User: The target is gluconokinase from Marinagarivorans. Its site mixes exposed hydrophobic side chains with charges of both signs, so a minibinder must cover greasy patches without stranding polar groups.

Target: MPVFDTAALSVEPQQVDPQMTQPYLIISMGVSGSGKSTVAQMLSDKFKLPFLEADDFHSAENKAHMAEGKALTDEMREPWIASICEKIKSDGKSCVLAYSGLRRSHRQKFRELGFRTLFLYLNGSKELIAQRMSERAGHFMPVSLLDSQFASMDAPQDEPDMVLVSIDATVPEIVDSATKITSDFIAKH

Starting binder: MKSLAERAGYFDEAAFRAFLDMWFDFLANSDGDQSDEVKADIREMAEFLKEYKKLRDEEDRRRQ

Folding the sequences together gives this model.
């Protein structure tokens, strides 16, 4: 009777490098009126991710300064951005952030948190944004302020984690586009 | 003043929140020492937010 002895032929276990599971940070960005908070909230709902609103992180001091009609200085912005970064790092979970992201140096601070970053730049003309703000209840942003925000936007430069999302579309179309980009990003690991 | 408040007519929290968010986005992310036109528009927006808050608080008292 033949005896099968497969123990001497046992296959060595395949060594599989464990894949690091890095949390991801999805940033919905753009000028005021671009819809960044709306898109961030909808991505948060679709992907079951915590939602953070950057404007909720201003100190009482920064709020008082801005209430006097004064722009923040870079010295004042640093603690504000640091507090957002601290929250993201402390929570340690993948999340969605609504943040204007106009300055490249400020975008870089979020890249230094050890998260996989995706910046969704909600891109549209100032005319389109002004029109949409007017339609929302007769409200519009003064032209000089909108011009100033566009002038403050640092163009993407060596930023492979930034994807432009045109807002010259319906809200469902914008959300579908953002959802597809986000899904592909998460899947690529 | 032919202000944003007169043209906008906002008397609810969503409208107030939208103006506040827009103003803080601008002031938080723009360089501060801008042209005289930008400074004047910033002051006009600040006056709008004061007037809007006043009107909202009066409306809230009337509803209670």
């Amino acid at each position: 009777m033949p005896v099968f002895d497969t123990a001497a032929l046992s296959v060595e276990p395949q060594q599989v490098d464990p894949q690091m599971t890095q949390p991801y940070l999805i940033i919905s960005m753009g000028v005021s009126g671009s819809g960044k908070s709306t898109v961030a909230q909808m991505l948060s709902d679709k992907f079951k991710l915590p939602f953070l609103e950057a404007d909720d992180f201003h100190s009482a001091e920064n709020k008082a300064h801005m209430a006097e009609g004064k722009a923040l200085t870079d010295e004042m912005r640093e603690p504000w951005i640091a507090s957002i970064c601290e929250k993201i790092k402390s929570d340690g979970k993948s999340c969605v952030l609504a943040y204007s992201g106009l300055r490249r140096s400020h975008r870089q601070k979020f890249r230094e948190l050890g998260f996989r970053t995706l910046f969704l730049y909600l891109n549209g003309s100032k005319e389109l944004i002004a029109q949409r703000m007017s339609e929302r209840a007769g409200h519009f942003m003064p032209v000089s302020l909108l011009d100033s925000q566009f002038a403050s936007m640092d163009a993407p430069q060596d930023e492979p984690d930034m994807v432009l999302v045109s807002i010259d579309a319906t809200v469902p179309e914008i959300v579908d586009s953002a959802t597809k980009i986000t899904s592909d990003f998460i899947a690529k690991h | 003043m032919k202000s944003l408040a007169e043209r906008a007519g906002y008397f609810d929290e969503a409208a107030f929140r939208a103006f506040l968010d827009m103003w803080f986005d601008f002031l938080a992310n723009s360089d501060g020492d801008q042209s005289d036109e930008v400074k004047a528009d910033i002051r006009e927006m600040a006056e709008f937010l004061k007037e809007y808050k006043k009107l909202r608080d009066e409306e809230d008292r009337r509803r209670q």

Model: Every structure here, and every gain, loss or neutral effect, is a computational estimate rather than a measurement. Substitutions are in the binder, and the residues they contact belong to the target. Each mutant is compared with the reference, the best design so far.

User: Take Y to E at position 10, A to V at 18, W to F at 23 and N to T at 29. Y10 contacts A137 and H139, A18 grazes R136, W23 grazes G69, and N29 hydrogen-bonds to S100. Does this improve binding?

Model: Yes, as predicted, and it becomes the reference. E10 has no steady contact, V18 packs against R136, F23 meets L145, and T29 hydrogen-bonds to Q149. Added hydrophobic packing may help, though no substitution is isolated.

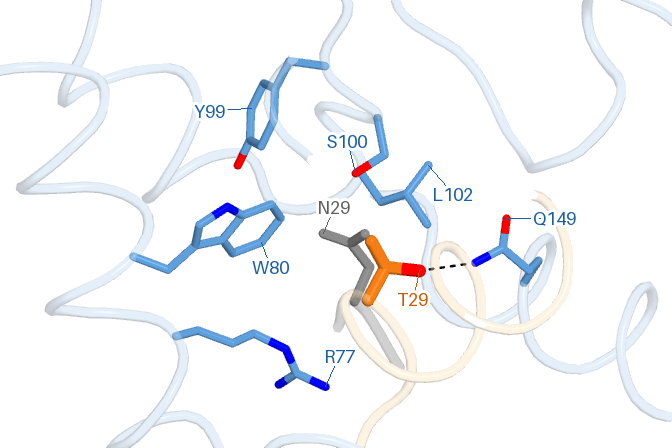
N to T at position 29 near target S100 and Q149, with the old side chain gray, the new orange and target residues blue. Throughout, dashed lines are the polar contacts of just the one model drawn; the text goes by what most predictions agree on, which may be fewer bonds.

User: Next is F to L at position 26 with V to I at 38. F26 rests on L145 and S148, V38 on S144. Stronger or weaker candidate?

Model: Weaker, the predictions suggest. L26 only skims L145, S148 and Q149, I38 moves to S148, and neighboring binder residues lose packing. Leucine may underfill the ring's space.

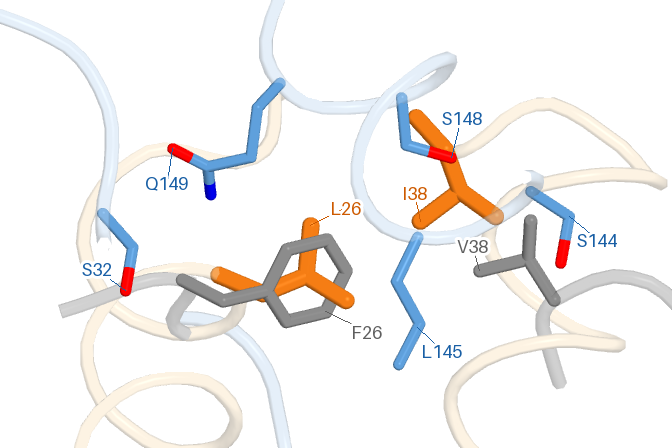
F to L at position 26 and V to I at 38, near target S144, L145 and S148.

User: M45 lies against F140, P142 and L145. Is M to V at position 45 a weaker or stronger partner?

Model: Apparently neither, by computation, so the reference stays. V45 keeps only P142, suggesting methionine's longer reach adds little.

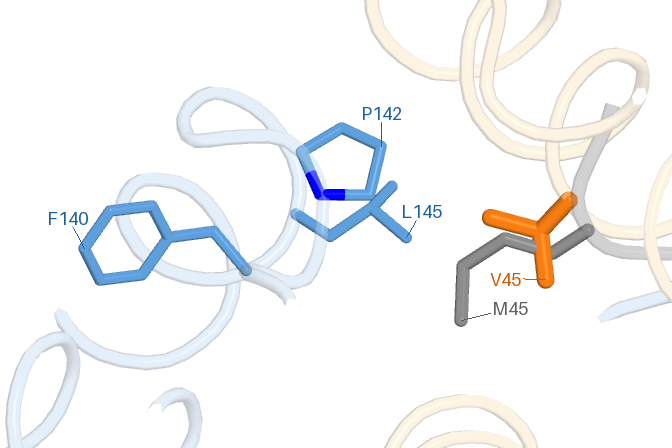
M to V at position 45, near target F140, P142 and L145.

User: L27 nestles against M66, G69, K70 and A71, its backbone hydrogen-bonded to L72. Would L to E at position 27 mature affinity?

Model: No, it erodes predicted affinity. The binder shifts, E27 forms salt bridges with R77 and R103, and binder A28 and S30 lose their hydrogen bonds to R77. Charge pairing apparently cannot replace leucine's fit.

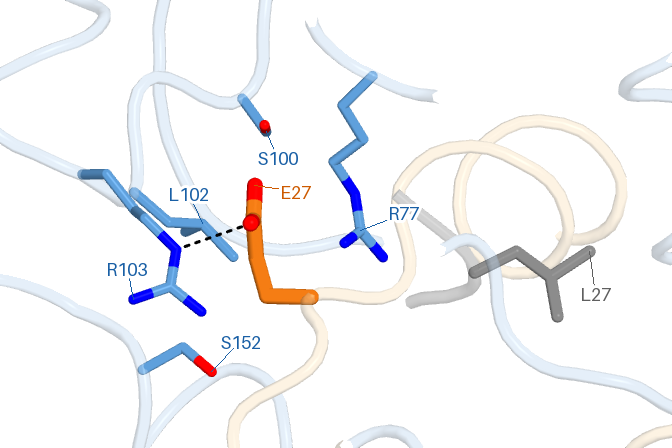
L to E at position 27 near target R77 and R103, with the old binder laid onto the new pose.

User: Evaluate L to V at position 27, in that same niche: better, worse or equivalent?

Model: A worse binder in the model, with no reliable placement. Valine is shorter and branches next to the backbone, so hydrophobicity alone seems insufficient.

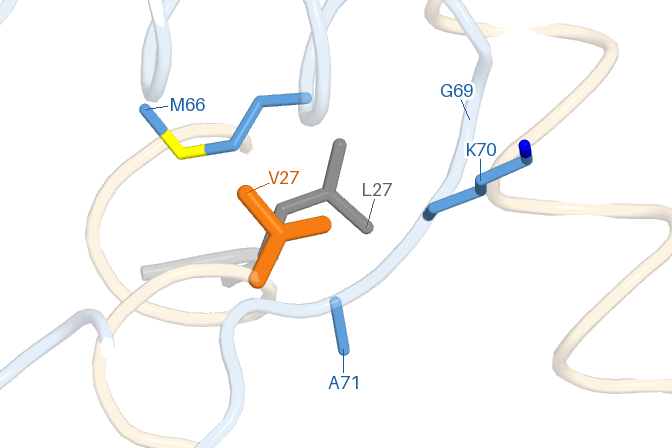
L to V at position 27, near target M66, G69, K70 and A71.

User: R7 leans on F140. D25 hydrogen-bonds to S32 and pairs with K36, though it lies near the like-charged D55. What's the verdict on R to Y at position 7 with D to H at 25?

Model: Unfavorable: weaker predicted binding, and an uncertain pose. Losing the K36 salt bridge is a plausible cause, but position 7 could contribute.

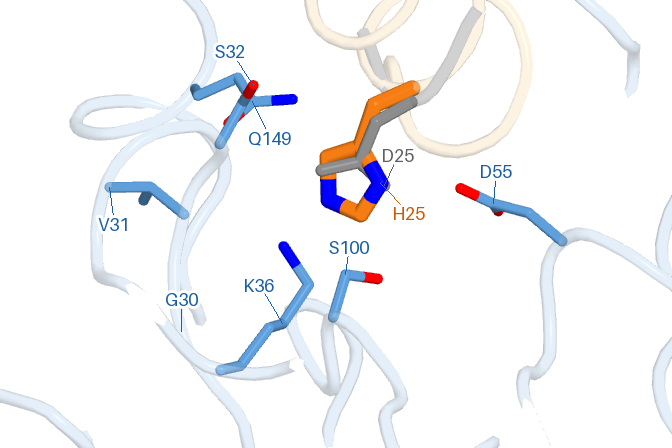
D to H at position 25, near target S32, K36 and D55.

User: Consider R to Q at position 7, F to L at 26, L to R at 27 and A to E at 46. R7 touches F140, F26 touches L145, L27 fills its niche, and A46 brushes G69. Does binding improve?

Model: No, it is predicted to worsen, with no dependable docking. Replacing L27 already hurts on its own, making that the likeliest cause.

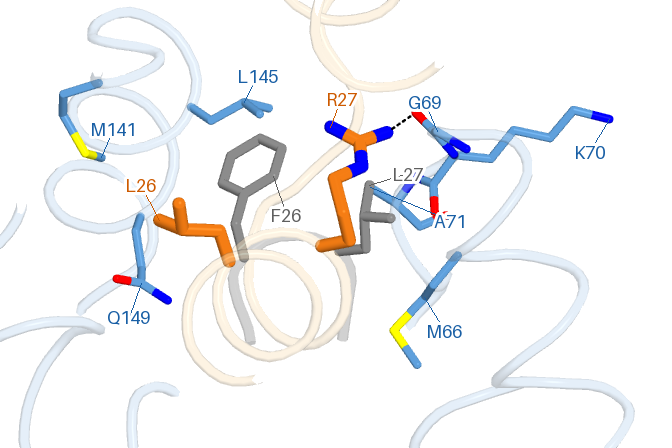
L to R at position 27 and F to L at 26, near target M66, A71 and L145.

User: Now A to L at position 15, M to Q at 22, A to I at 28 and D to R at 41. A15 touches A137, M22 touches M133, A28 meets W80 and R77, and D41 meets P142 and S144. Stronger or weaker candidate?

Model: Much weaker, the model suggests, and the complex is poorly defined. Isoleucine might crowd W80, or arginine disrupt the S144 hydrogen bond, but these effects cannot be separated.

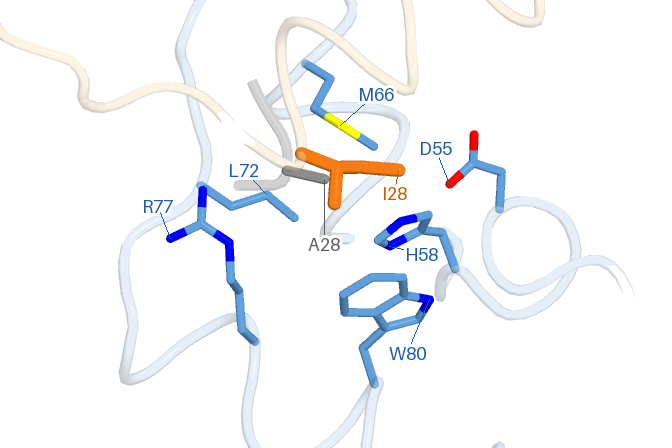
A to I at position 28, near target R77 and W80.

User: A28 sits against W80, its backbone bonded to R77, and E37 rests on S144. Does A to V at position 28 with E to L at 37 make a weaker or stronger partner?

Model: Weaker, it appears from the prediction, again without a trustworthy pose. Position 28 may prefer something small, although the substitution at 37 confounds this.

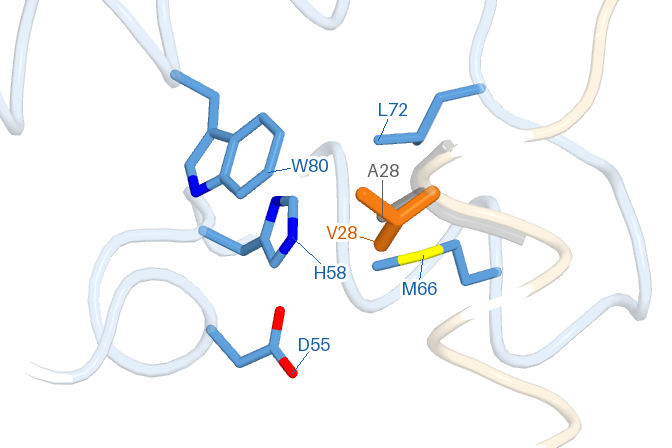
A to V at position 28, near target L72 and W80.

User: M22 packs against M133. Would M to D at position 22 mature affinity?

Model: Yes, predicted affinity rises, and this becomes the reference. D22 forms a salt bridge with R136, while binder F11, F26 and L49 gain packing. A carboxylate probably suits the nearby positive charge.

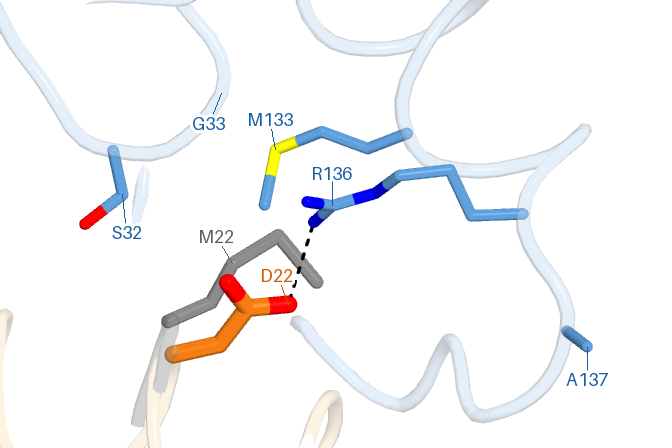
M to D at position 22, near target M133 and R136.

User: F26 now touches M141, L145, S148 and Q149, and A28 touches L72, W80 and R77. Evaluate F to M at position 26 with A to V at 28.

Model: A far worse binder, as modelled. M26 loses S148 and binder F24 loses A67, yet V28 keeps alanine's contacts. Such modest changes do not explain so large a drop.

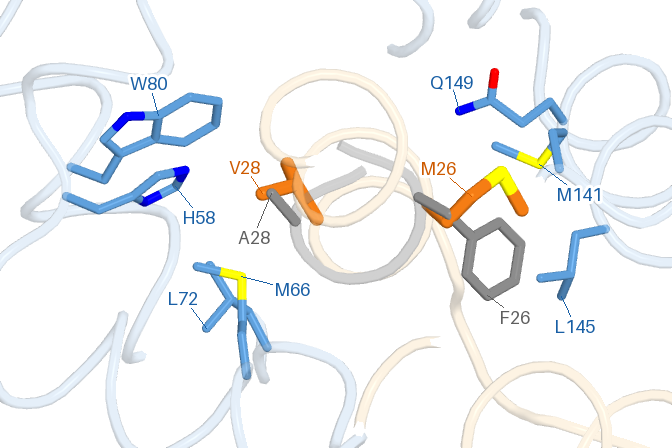
F to M at position 26 and A to V at 28, near target W80, M141 and L145.

User: In the binder's loops, F11 touches G138 and Q34 brushes A71. What's the verdict on F to I at position 11 with Q to W at 34?

Model: Favorable: stronger predicted binding, and a new reference. I11 meets F140 and W34 lies against A71, while binder T29 trades Q149 for a backbone hydrogen bond to R103. Either substitution could help by burying more nonpolar surface.

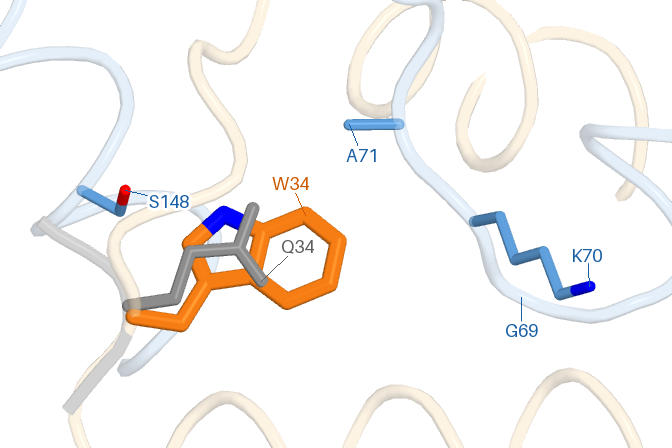
Q to W at position 34, near target K70 and A71.

User: D21 sits near the like-charged D55, and M45 contacts M141, P142 and L145. Does D to K at position 21 with M to S at 45 improve binding?

Model: Yes, by prediction, and both carry forward. K21 forms salt bridges with E53 and D55 and hydrogen-bonds to S37, while S45 hardly reaches P142. Turning repulsion into attraction is the likely benefit, though lysine is not tested alone.

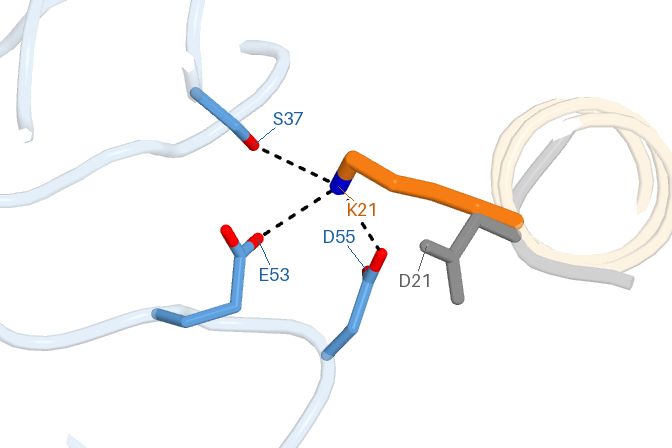
D to K at position 21, near target S37, E53 and D55.

User: Take D to H at position 22, F to Y at 24, D to S at 25 and F to L at 48. D22 now contacts S32, M133 and M141; F24 covers K63, M66 and A67; D25 pairs with K36; F48 has no steady partner. Stronger or weaker candidate?

Model: Far weaker, the model indicates. H22 keeps similar contacts and L48 still has none, but Y24 retains only M66, S25 gives up the salt bridge, and backbone bonds to R103 disappear. These losses may add up.

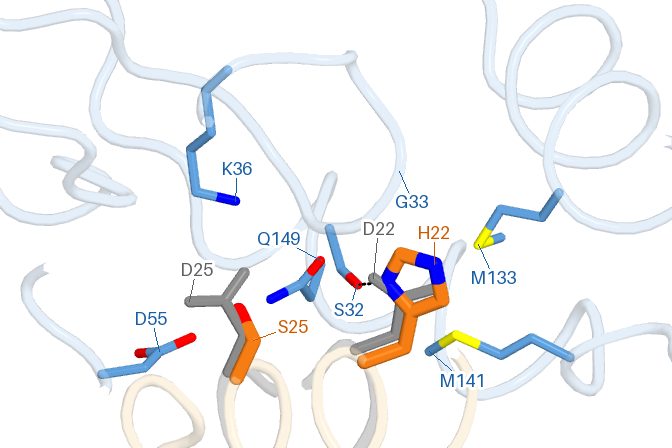
D to H at position 22 and D to S at 25, near target S32, K36 and M133.

User: E44 has no lasting contact, and S45 skims P142. Does E to W at position 44 with S to L at 45 make a weaker or stronger partner?

Model: Weaker, it appears computationally. Both reach F140, and L45 also packs against P142, but binder F23 loses L145 and binder T29 and S30 lose R103. Bulk at this edge may unseat more valuable contacts.

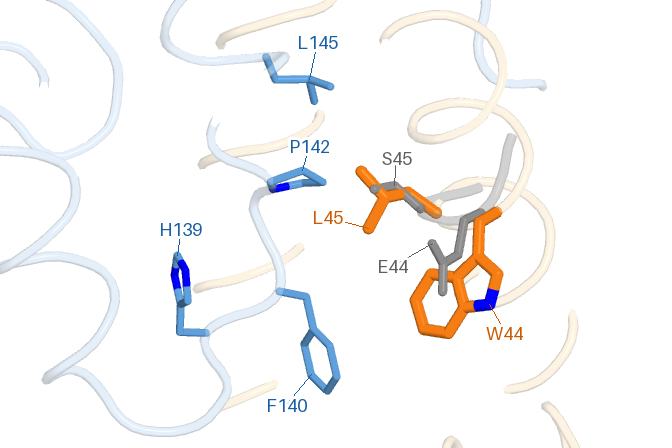
S to L at position 45 and E to W at 44, near target F140 and P142.

User: A46 grazes A67, E68 and G69, while R56 has no steady contact. Would A to V at position 46 with R to Q at 56 mature affinity?

Model: No, predicted affinity stays about flat, and the reference stands. V46 touches E68 and Q56 remains unengaged, so both seem peripheral.

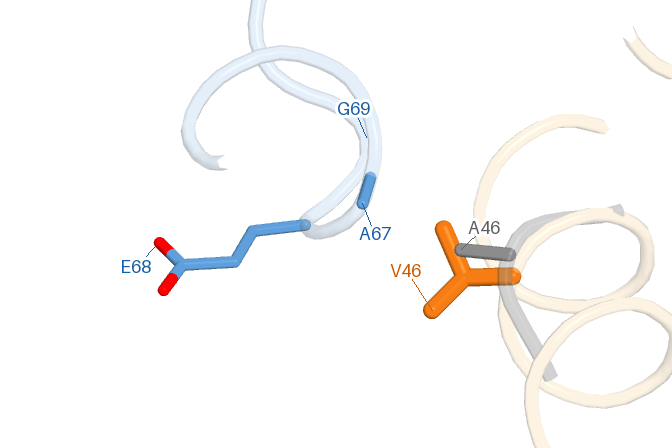
A to V at position 46, near target A67, E68 and G69.

User: Which design comes out best, and what does this target want?

Model: The mutant that introduces K21 and S45 is best, also carrying E10, I11, V18, D22, F23, T29 and W34. Its modelled interface is confident, and it is predicted to bind far better than the start.

Final binder: MKSLAERAGEIDEAAFRVFLKDFFDFLATSDGDWSDEVKADIRESAEFLKEYKKLRDEEDRRRQ

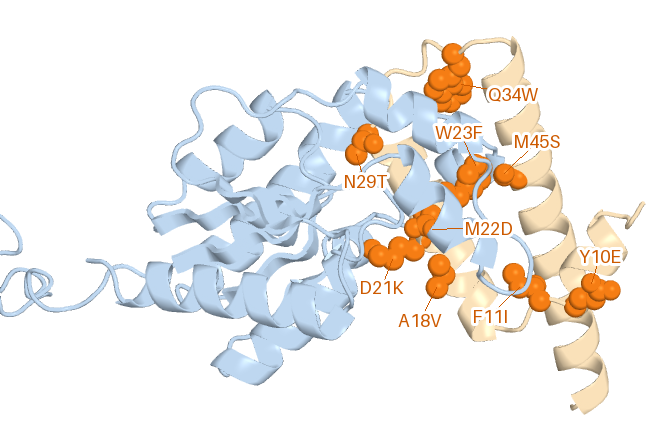
The final complex, with the target pale blue, the binder pale orange and side chains differing from the start as orange spheres.

The binder's second helix carries most of the interface. The predictions favor leucine at 27 against target M66 to A71 and aspartate at 22 near S32 and R136, although its salt bridge does not persist. Grouped substitutions more tentatively support phenylalanine at 24 over M66 and at 26 over L145, alanine at 28 beside W80, lysine at 21 facing E53 and D55, and aspartate at 25 facing K36. Position 45 tolerates a smaller residue. The predictions disfavor shortening or charging position 27, enlarging 28, and adding bulk at 44 and 45 together, especially when the backbone hydrogen bonds to target R77 and R103 are lost.